Mutating a minibinder against a Pasteurella multocida 5'-deoxynucleotidase

A phenylalanine sits amid the largely hydrophobic, helical site on our target, the YfbR-like 5'-deoxynucleotidase from Pasteurella multocida. A 63-residue minibinder lays two helices across this patch. The structures are models, so every binding effect drawn from them is a prediction.

Target sequence: MAIYLTHSNRVINFQEPEKSDIHIDDIVHHLSMIPRFGGKLDRHYSVLDHSVYVGMIAKTFLKADDETAFAALMHDAQEAFLGDIPSRLKSLLPDYKAIEKSFEKVIQEKFNISMSETIKTFVKCADLLALKAEKEAFINTPID

Starting binder: MSFKEIAKFIRLFIPIGYEVIKDLKDDDDEDDEEGKKIAKILLDAIEDAIDMLEYIKEYKKKQ

Predicted structure:
């Protein structure tokens, strides 16, 4: 049995995630403790920080509606339980990708997140903008 | 968020938006329909951002 205990001691089954096992307090806590870029930065910048940034970019720069901005905010929520795995490594791990998709679906159902093709494209835009800005701020240019 | 904070945020993302568009165009995949949709959304957002900054600039002159 592939089980995992969350910060609040809730039980997650990686093979069969359920809405009743997934809670926002665990998502927020776990994401706040997961470093972006695998921990190579010399300062704290978490997946939670990234998630908020993506939501803000969607709302303020892309002028997305609240539904789309919420989808942007939550787009990496599954990483709270699965970690922040580089996309190129994921492409080598089809079983991991299948598990990730199941978590994405359960999270979307629990929190009523709409992922139409239009919303997915806006979320991708916001994510790309966030990534470029983060690389400029933390990797290409010293932190001020 | 104040007008000053919004303008600062938008000024940051105009050049970043152009850089993302450039990265998409440098991709060898000419049939990347997702990339074309992303580029269109980013161009529209940049145009809106420039218009908003010009509006804010003109509003401040009337103060």
């Amino acid at each position: 049995m592939a089980i995992y205990l969350t910060h609040s001691n809730r039980v997650i089954n990686f093979q069969e995630p359920e809405k009743s096992d997934i809670h926002i307090d665990d998502i927020v806590h776990h994401l706040s403790m997961i470093p972006r870029f695998g921990g190579k930065l010399d300062r704290h910048y978490s997946v939670l920080d990234h998630s908020v940034y993506v939501g803000m970019i969607a709302k303020t720069f892309l002028k997305a509606d609240d539904e789309t901005a919420f989808a942007a905010l939550m787009h990496d929520a599954q990483e709270a339980f699965l970690g922040d795995i580089p996309s190129r490594l994921k492409s080598l791990l089809p079983d991991y990708k299948a598990i990730e998709k199941s978590f994405e679906k359960v999270i979307q159902e629990k929190f009523n997140i709409s992922m139409s093709e239009t919303i997915k494209t806006f979320v991708k835009c916001a994510d790309l903008l966030a990534l470029k800005a983060e690389k400029e701020a933390f990797i290409n240019t010293p932190i001020d | 968020m104040s007008f000053k904070e919004i303008a600062k945020f938008i000024r940051l993302f105009i050049p970043i938006g152009y850089e993302v568009i450039k990265d998409l165009k440098d991709d060898d995949d000419e049939d990347d329909e997702e990339g074309k949709k992303i580029a269109k959304i980013l161009l529209d957002a940049i145009e809106d951002a420039i218009d908003m900054l010009e509006y804010i600039k003109e509003y401040k002159k009337k103060q």

That target phenylalanine is Phe61. Ile57 and Leu129 add to the nonpolar surface, while Lys63, Lys132 and Glu136 supply charges. Each candidate is made from the running best, initially the starting binder, and compared with it.

The first candidate combines F9M, F13Q and I38V. In the binder's first helix, Phe9 rests on the target's Met56, Ile57 and Thr60, and Phe13 on Tyr53, Ile57, Phe61, Leu129 and Ala133. Ile38, in the second helix, meets the target's Lys124, Cys125 and Leu128. The calculation strongly disfavors the combination and gives no reliable pose. A polar amide on a greasy patch may be costly, but the mutations cannot be separated.

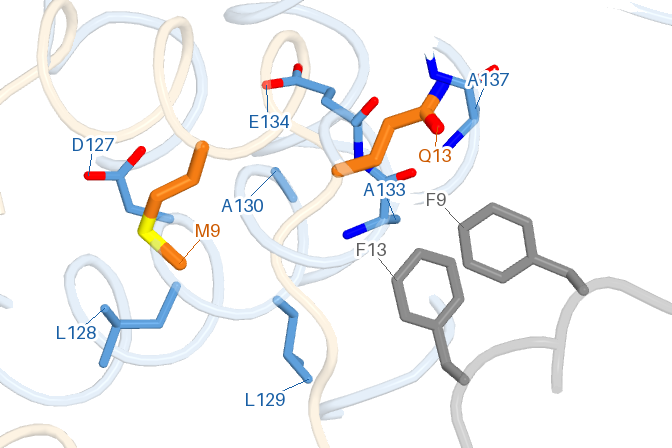
F13Q and F9M, overlaid on the earlier pose near target Leu129 and Ala133, with old side chains gray, new ones orange and target residues blue. Dashes in these pictures mark polar contacts in a single prediction; a bond that most other predictions lack is treated as absent in the text.

Next, F13W alone replaces the binder ring that lies against target Ile57, Phe61 and Leu129. Predicted binding is much weaker. The model cannot place the binder with confidence, perhaps because the indole is too bulky here.

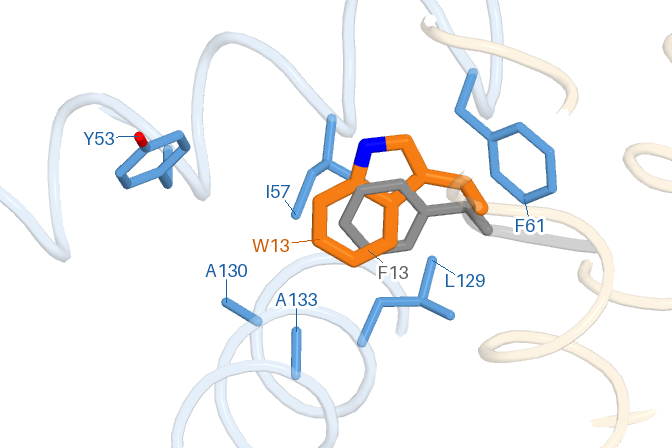
F13W with target Tyr53, Ile57, Phe61 and Leu129.

L12M, I38Q and D48A come together. Binder Leu12 and Asp48 only graze target Tyr53 and Lys63, respectively, whereas Ile38 sits against Lys124, Cys125 and Leu128. This candidate ranks far worse, with no dependable binding geometry. Making a packing residue polar is a plausible cause, though it is not tested alone.

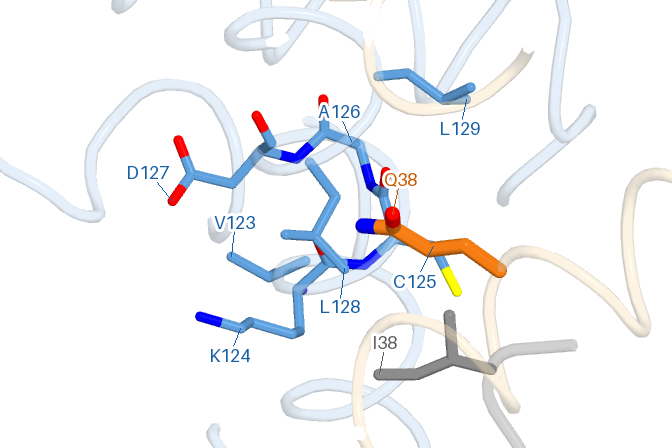
I38Q, overlaid on the earlier pose, with target Lys124, Cys125 and Leu128.

Another candidate carries I14P, E19R and I38M. Binder Ile14 brushes target Phe61, Glu19 lies against Lys132 near the like-charged Glu136, and Ile38 contacts Cys125 and its neighbors. The set is heavily disfavored, and its pose is uncertain. A proline beside the binder's existing Pro15 could distort the first helix, masking whatever the other mutations do.

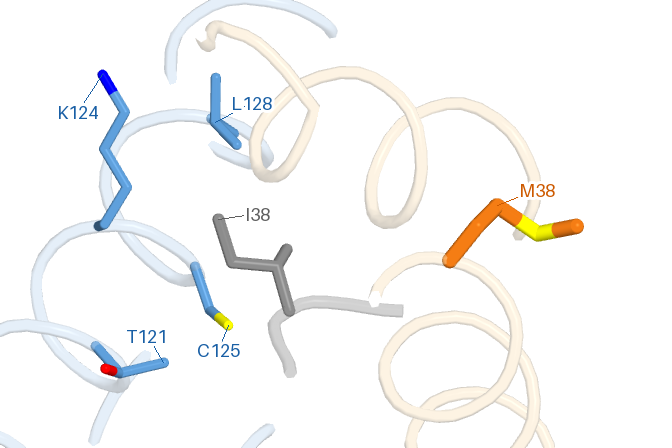
I38M, overlaid on the earlier pose, with target Thr121, Lys124, Cys125 and Leu128.

A45G removes a methyl group in the binder's second helix that nestles against target Phe61 and Leu62. It ranks far worse. Gly45 hardly reaches Phe61, although binder Ile46 now leans on that ring. The methyl probably fills a snug space, and glycine also tends to destabilize helices.

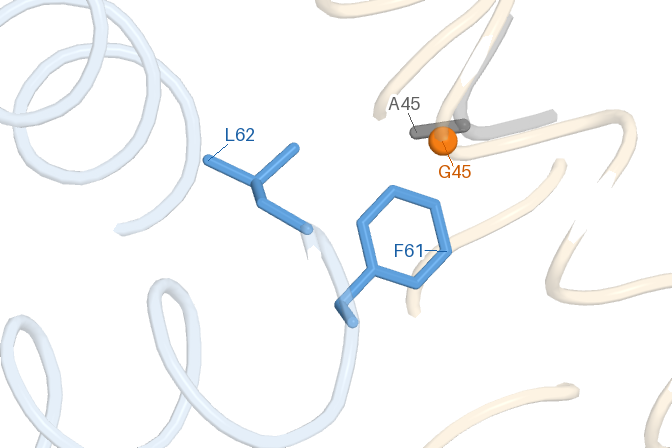
A45G with target Phe61 and Leu62.

With L42F, a ring replaces the second-helix leucine that contacts target Cys125 and Leu129. The calculation disfavors it by a wide margin. No trustworthy pose emerges, which suggests that the space suits a leucine better than a larger, rigid ring.

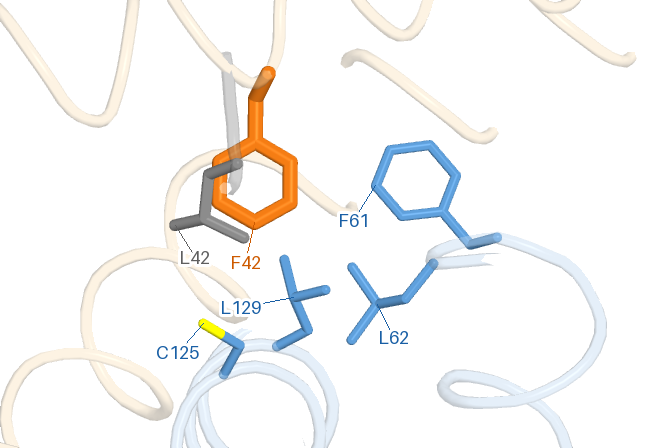
L42F, overlaid on the earlier pose, with target Phe61, Leu62, Cys125 and Leu129.

F13V changes the binder residue spanning target Tyr53, Ile57, Phe61, Leu129 and Ala133. Predicted binding becomes far weaker, and the binder's placement is unresolved. Valine is hydrophobic, but likely too short to reach across this patch.

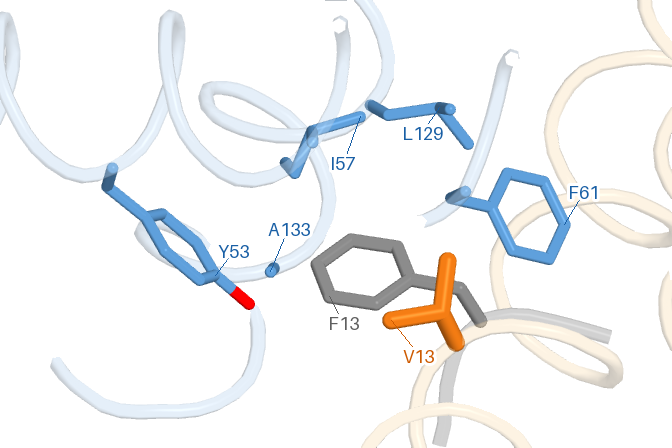
F13V with target Tyr53, Ile57, Phe61, Leu129 and Ala133.

F13Y adds a hydroxyl to that same binder ring, whose contacts run from target Tyr53 to Ala133. It ranks worse, though less drastically than tryptophan or valine. Tyr13 keeps Ile57, Phe61, Leu129 and Ala133 but loses Tyr53. The similar shape presumably preserves the pose, while the hydroxyl may be awkward in nonpolar surroundings.

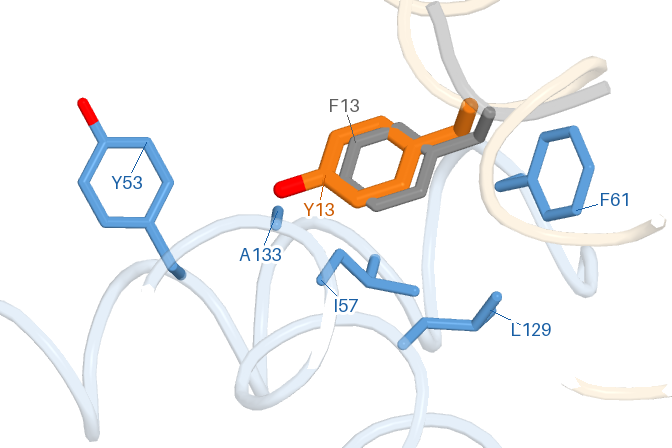
F13Y with target Tyr53, Ile57, Phe61, Leu129 and Ala133.

Then come F9K, I16T and E34Y. Binder Phe9 covers target Met56, Ile57 and Thr60, Ile16 meets Leu129, Lys132 and Ala133, and Glu34 skims Lys124. This candidate is sharply disfavored and has no well-defined pose. Charge and polarity at hydrophobic contacts could explain that, without singling out one mutation.

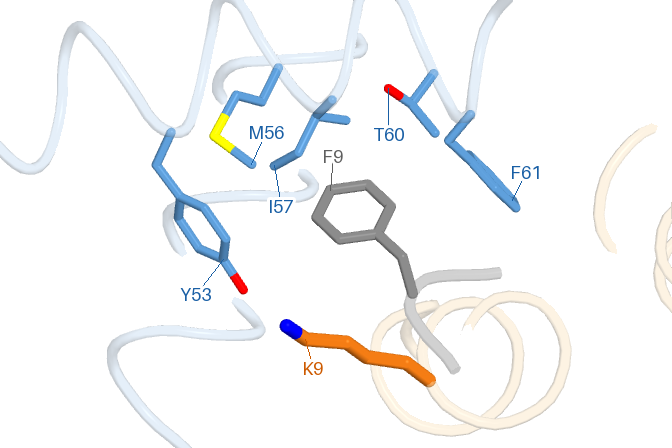
F9K, overlaid on the earlier pose, with target Met56, Ile57 and Thr60.

I16H, D23Q and I46M alter the binder's Ile16, which lies on target Leu129, Lys132 and Ala133, its Asp23, which forms a salt bridge with Lys132, and its Ile46, which just reaches Phe61. The result ranks much worse, without a convincing pose. Glutamine cannot make the ion pair and histidine is more polar than isoleucine, so both may contribute.

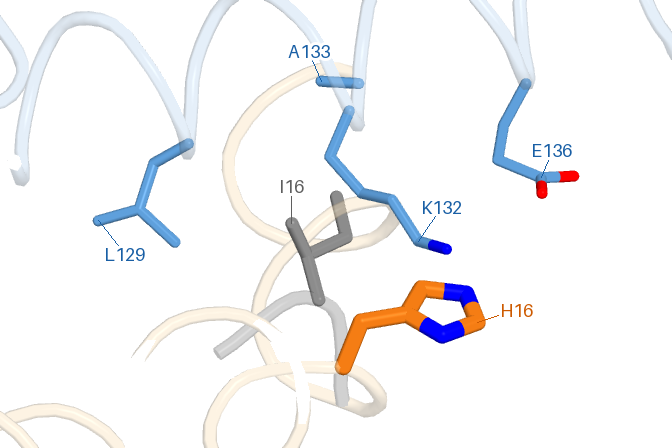
I16H with target Leu129, Lys132, Ala133 and Glu136.

F13M, P15R and I16L all fall in the binder's first helix. Phe13 occupies the patch around target Phe61, Pro15 has no lasting contact, and Ile16 touches Leu129, Lys132 and Ala133. The calculation favors this candidate, which becomes the running best. Met13 retains Ile57, Phe61 and Leu129, Leu16 retains Lys132 and Ala133, and Arg15 forms a salt bridge with Glu136. Meanwhile, binder Phe9 loses Thr60 and Val20 loses Leu129. The new ion pair, a more regular helix without proline and methionine's adaptable chain could each help, but none is isolated.

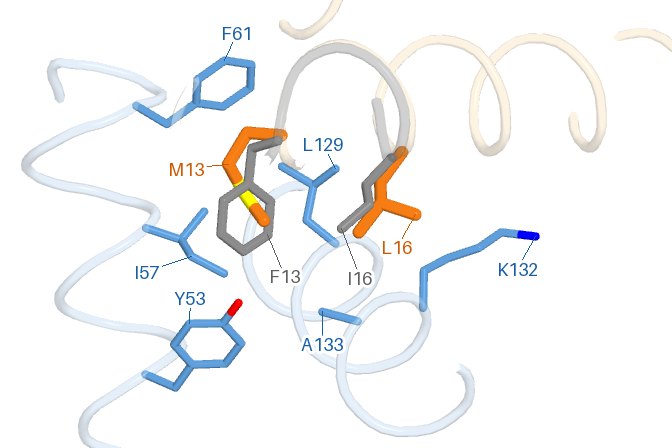
F13M and I16L with target Ile57, Phe61, Leu129, Lys132 and Ala133.

On that background, V20L enlarges a first-helix residue touching target Leu128 and Lys132. Predicted binding is essentially unchanged, so Val20 stays. Leu20 adds Leu129 and binder Ile41 gains Leu62, but Glu19 loses Lys132, Ile38 loses Leu128 and Ile41 loses Cys125. The gains and losses seem to cancel.

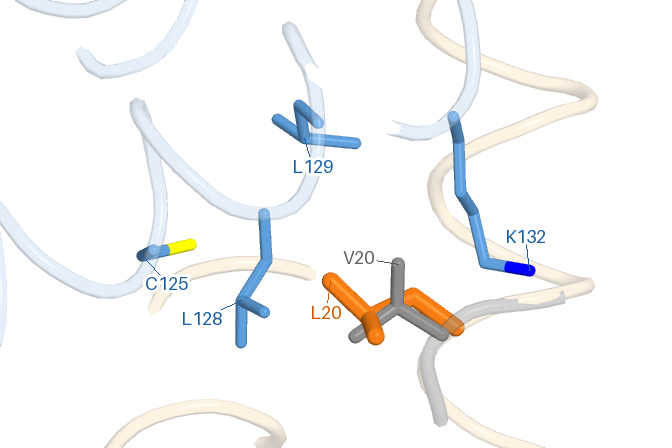
V20L with target Cys125, Leu128, Leu129 and Lys132.

K37R swaps a lysine in the binder's second helix that only brushes target Thr121. It ranks about level and is not kept. Arg37 does form a salt bridge with target Glu117, but exposure to water may leave that pair worth little.

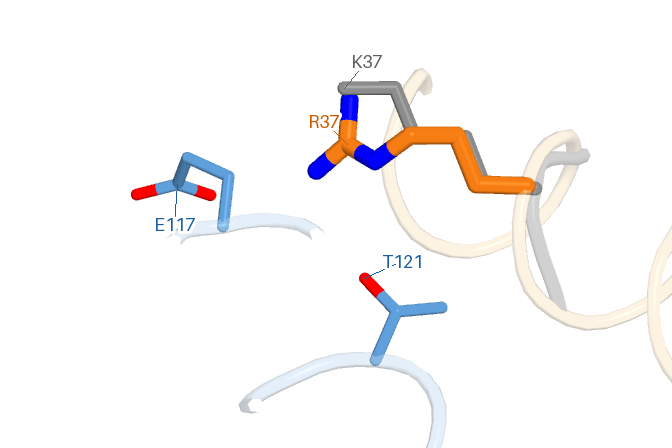
K37R with target Glu117 and Thr121.

M52D puts an acid farther along the second helix, where binder Met52 makes glancing contact with target Lys63. Predicted binding is stronger, and this becomes the running best. Asp52 forms a salt bridge with Lys63, which sits in a loop. As the only mutation, it earns the credit, probably by trading a little-used hydrophobe for a complementary charge.

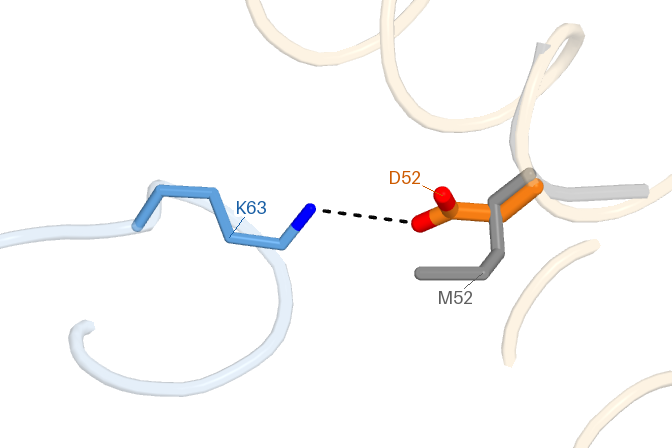
M52D with target Lys63.

L16I, K37F and A45P follow. Binder Leu16 contacts target Lys132 and Ala133, Lys37 grazes Thr121, and Ala45 fits against Phe61 and Leu62. The calculation strongly disfavors them. Ile16 trades Lys132 for Leu129, Phe37 settles on Thr121, and Pro45 keeps the alanine's partners. However, binder Met13 loses Leu129, and both Val20 and Ile38 lose Leu128. Proline may strain the second helix, though its share of the effect is unknown.

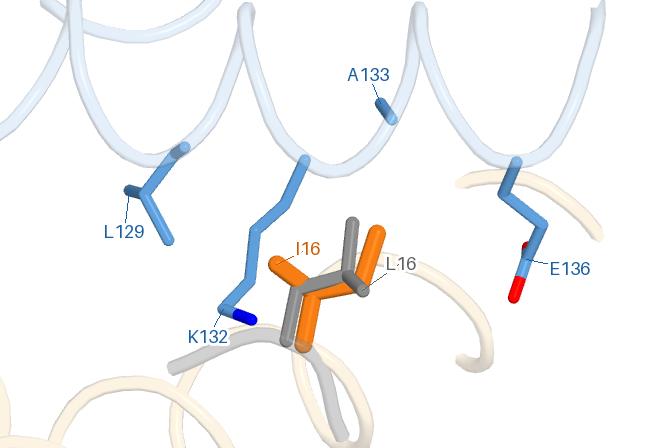
L16I with target Leu129, Lys132, Ala133 and Glu136.

F9W, D28Y and A45G change the binder's Phe9, which rests on target Met56 and Ile57, its loop residue Asp28, which has no persistent contact, and its Ala45, beside Phe61 and Leu62. This candidate ranks far worse. Trp9 shifts to Tyr53, Tyr28 finds no steady partner, and Gly45 scarcely meets Phe61. Binder Met13, Glu19 and Ile38 also lose Leu129, Lys132 and Leu128, respectively. A45G was damaging alone earlier, so it likely contributes here.

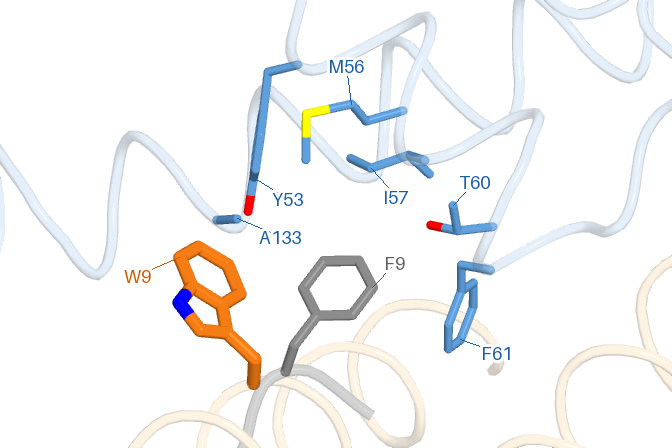
F9W with target Tyr53, Met56, Ile57 and Thr60.

The overall best carries F13M, P15R, I16L and M52D. It ranks better than the start, and its modeled interface is confident.

Final binder: MSFKEIAKFIRLMIRLGYEVIKDLKDDDDEDDEEGKKIAKILLDAIEDAIDDLEYIKEYKKKQ

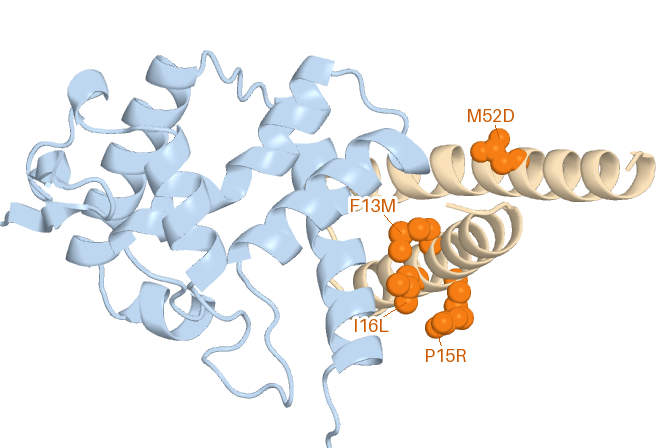
The final complex, with the target pale blue, the binder pale orange and side chains that differ from the start as orange spheres.

For this target, the predictions favor a closely fitted hydrophobic core. Binder position 13 suits methionine, at least alongside Arg15 and Leu16, or phenylalanine against target Ile57, Phe61 and Leu129; tryptophan, valine and tyrosine all fare worse. Position 45 favors alanine over glycine against Phe61 and Leu62, and position 42 favors leucine over phenylalanine against Cys125 and Leu129. The binder's Phe9, Leu16, Val20, Ile38, Ile41 and Ala49 complete the nonpolar face, with leucine tolerated at position 20.

Around that core, the favored design matches charges, pairing binder Asp52 with target Lys63, Arg15 with Glu136, and Asp23 with Lys132. Only Asp52 is shown to help on its own, and the pair with Glu117 brings no clear gain. The calculations argue against excess bulk or cavities in the core and, more tentatively since they arrive with other mutations, against polar residues on the packing face and new prolines in the helices.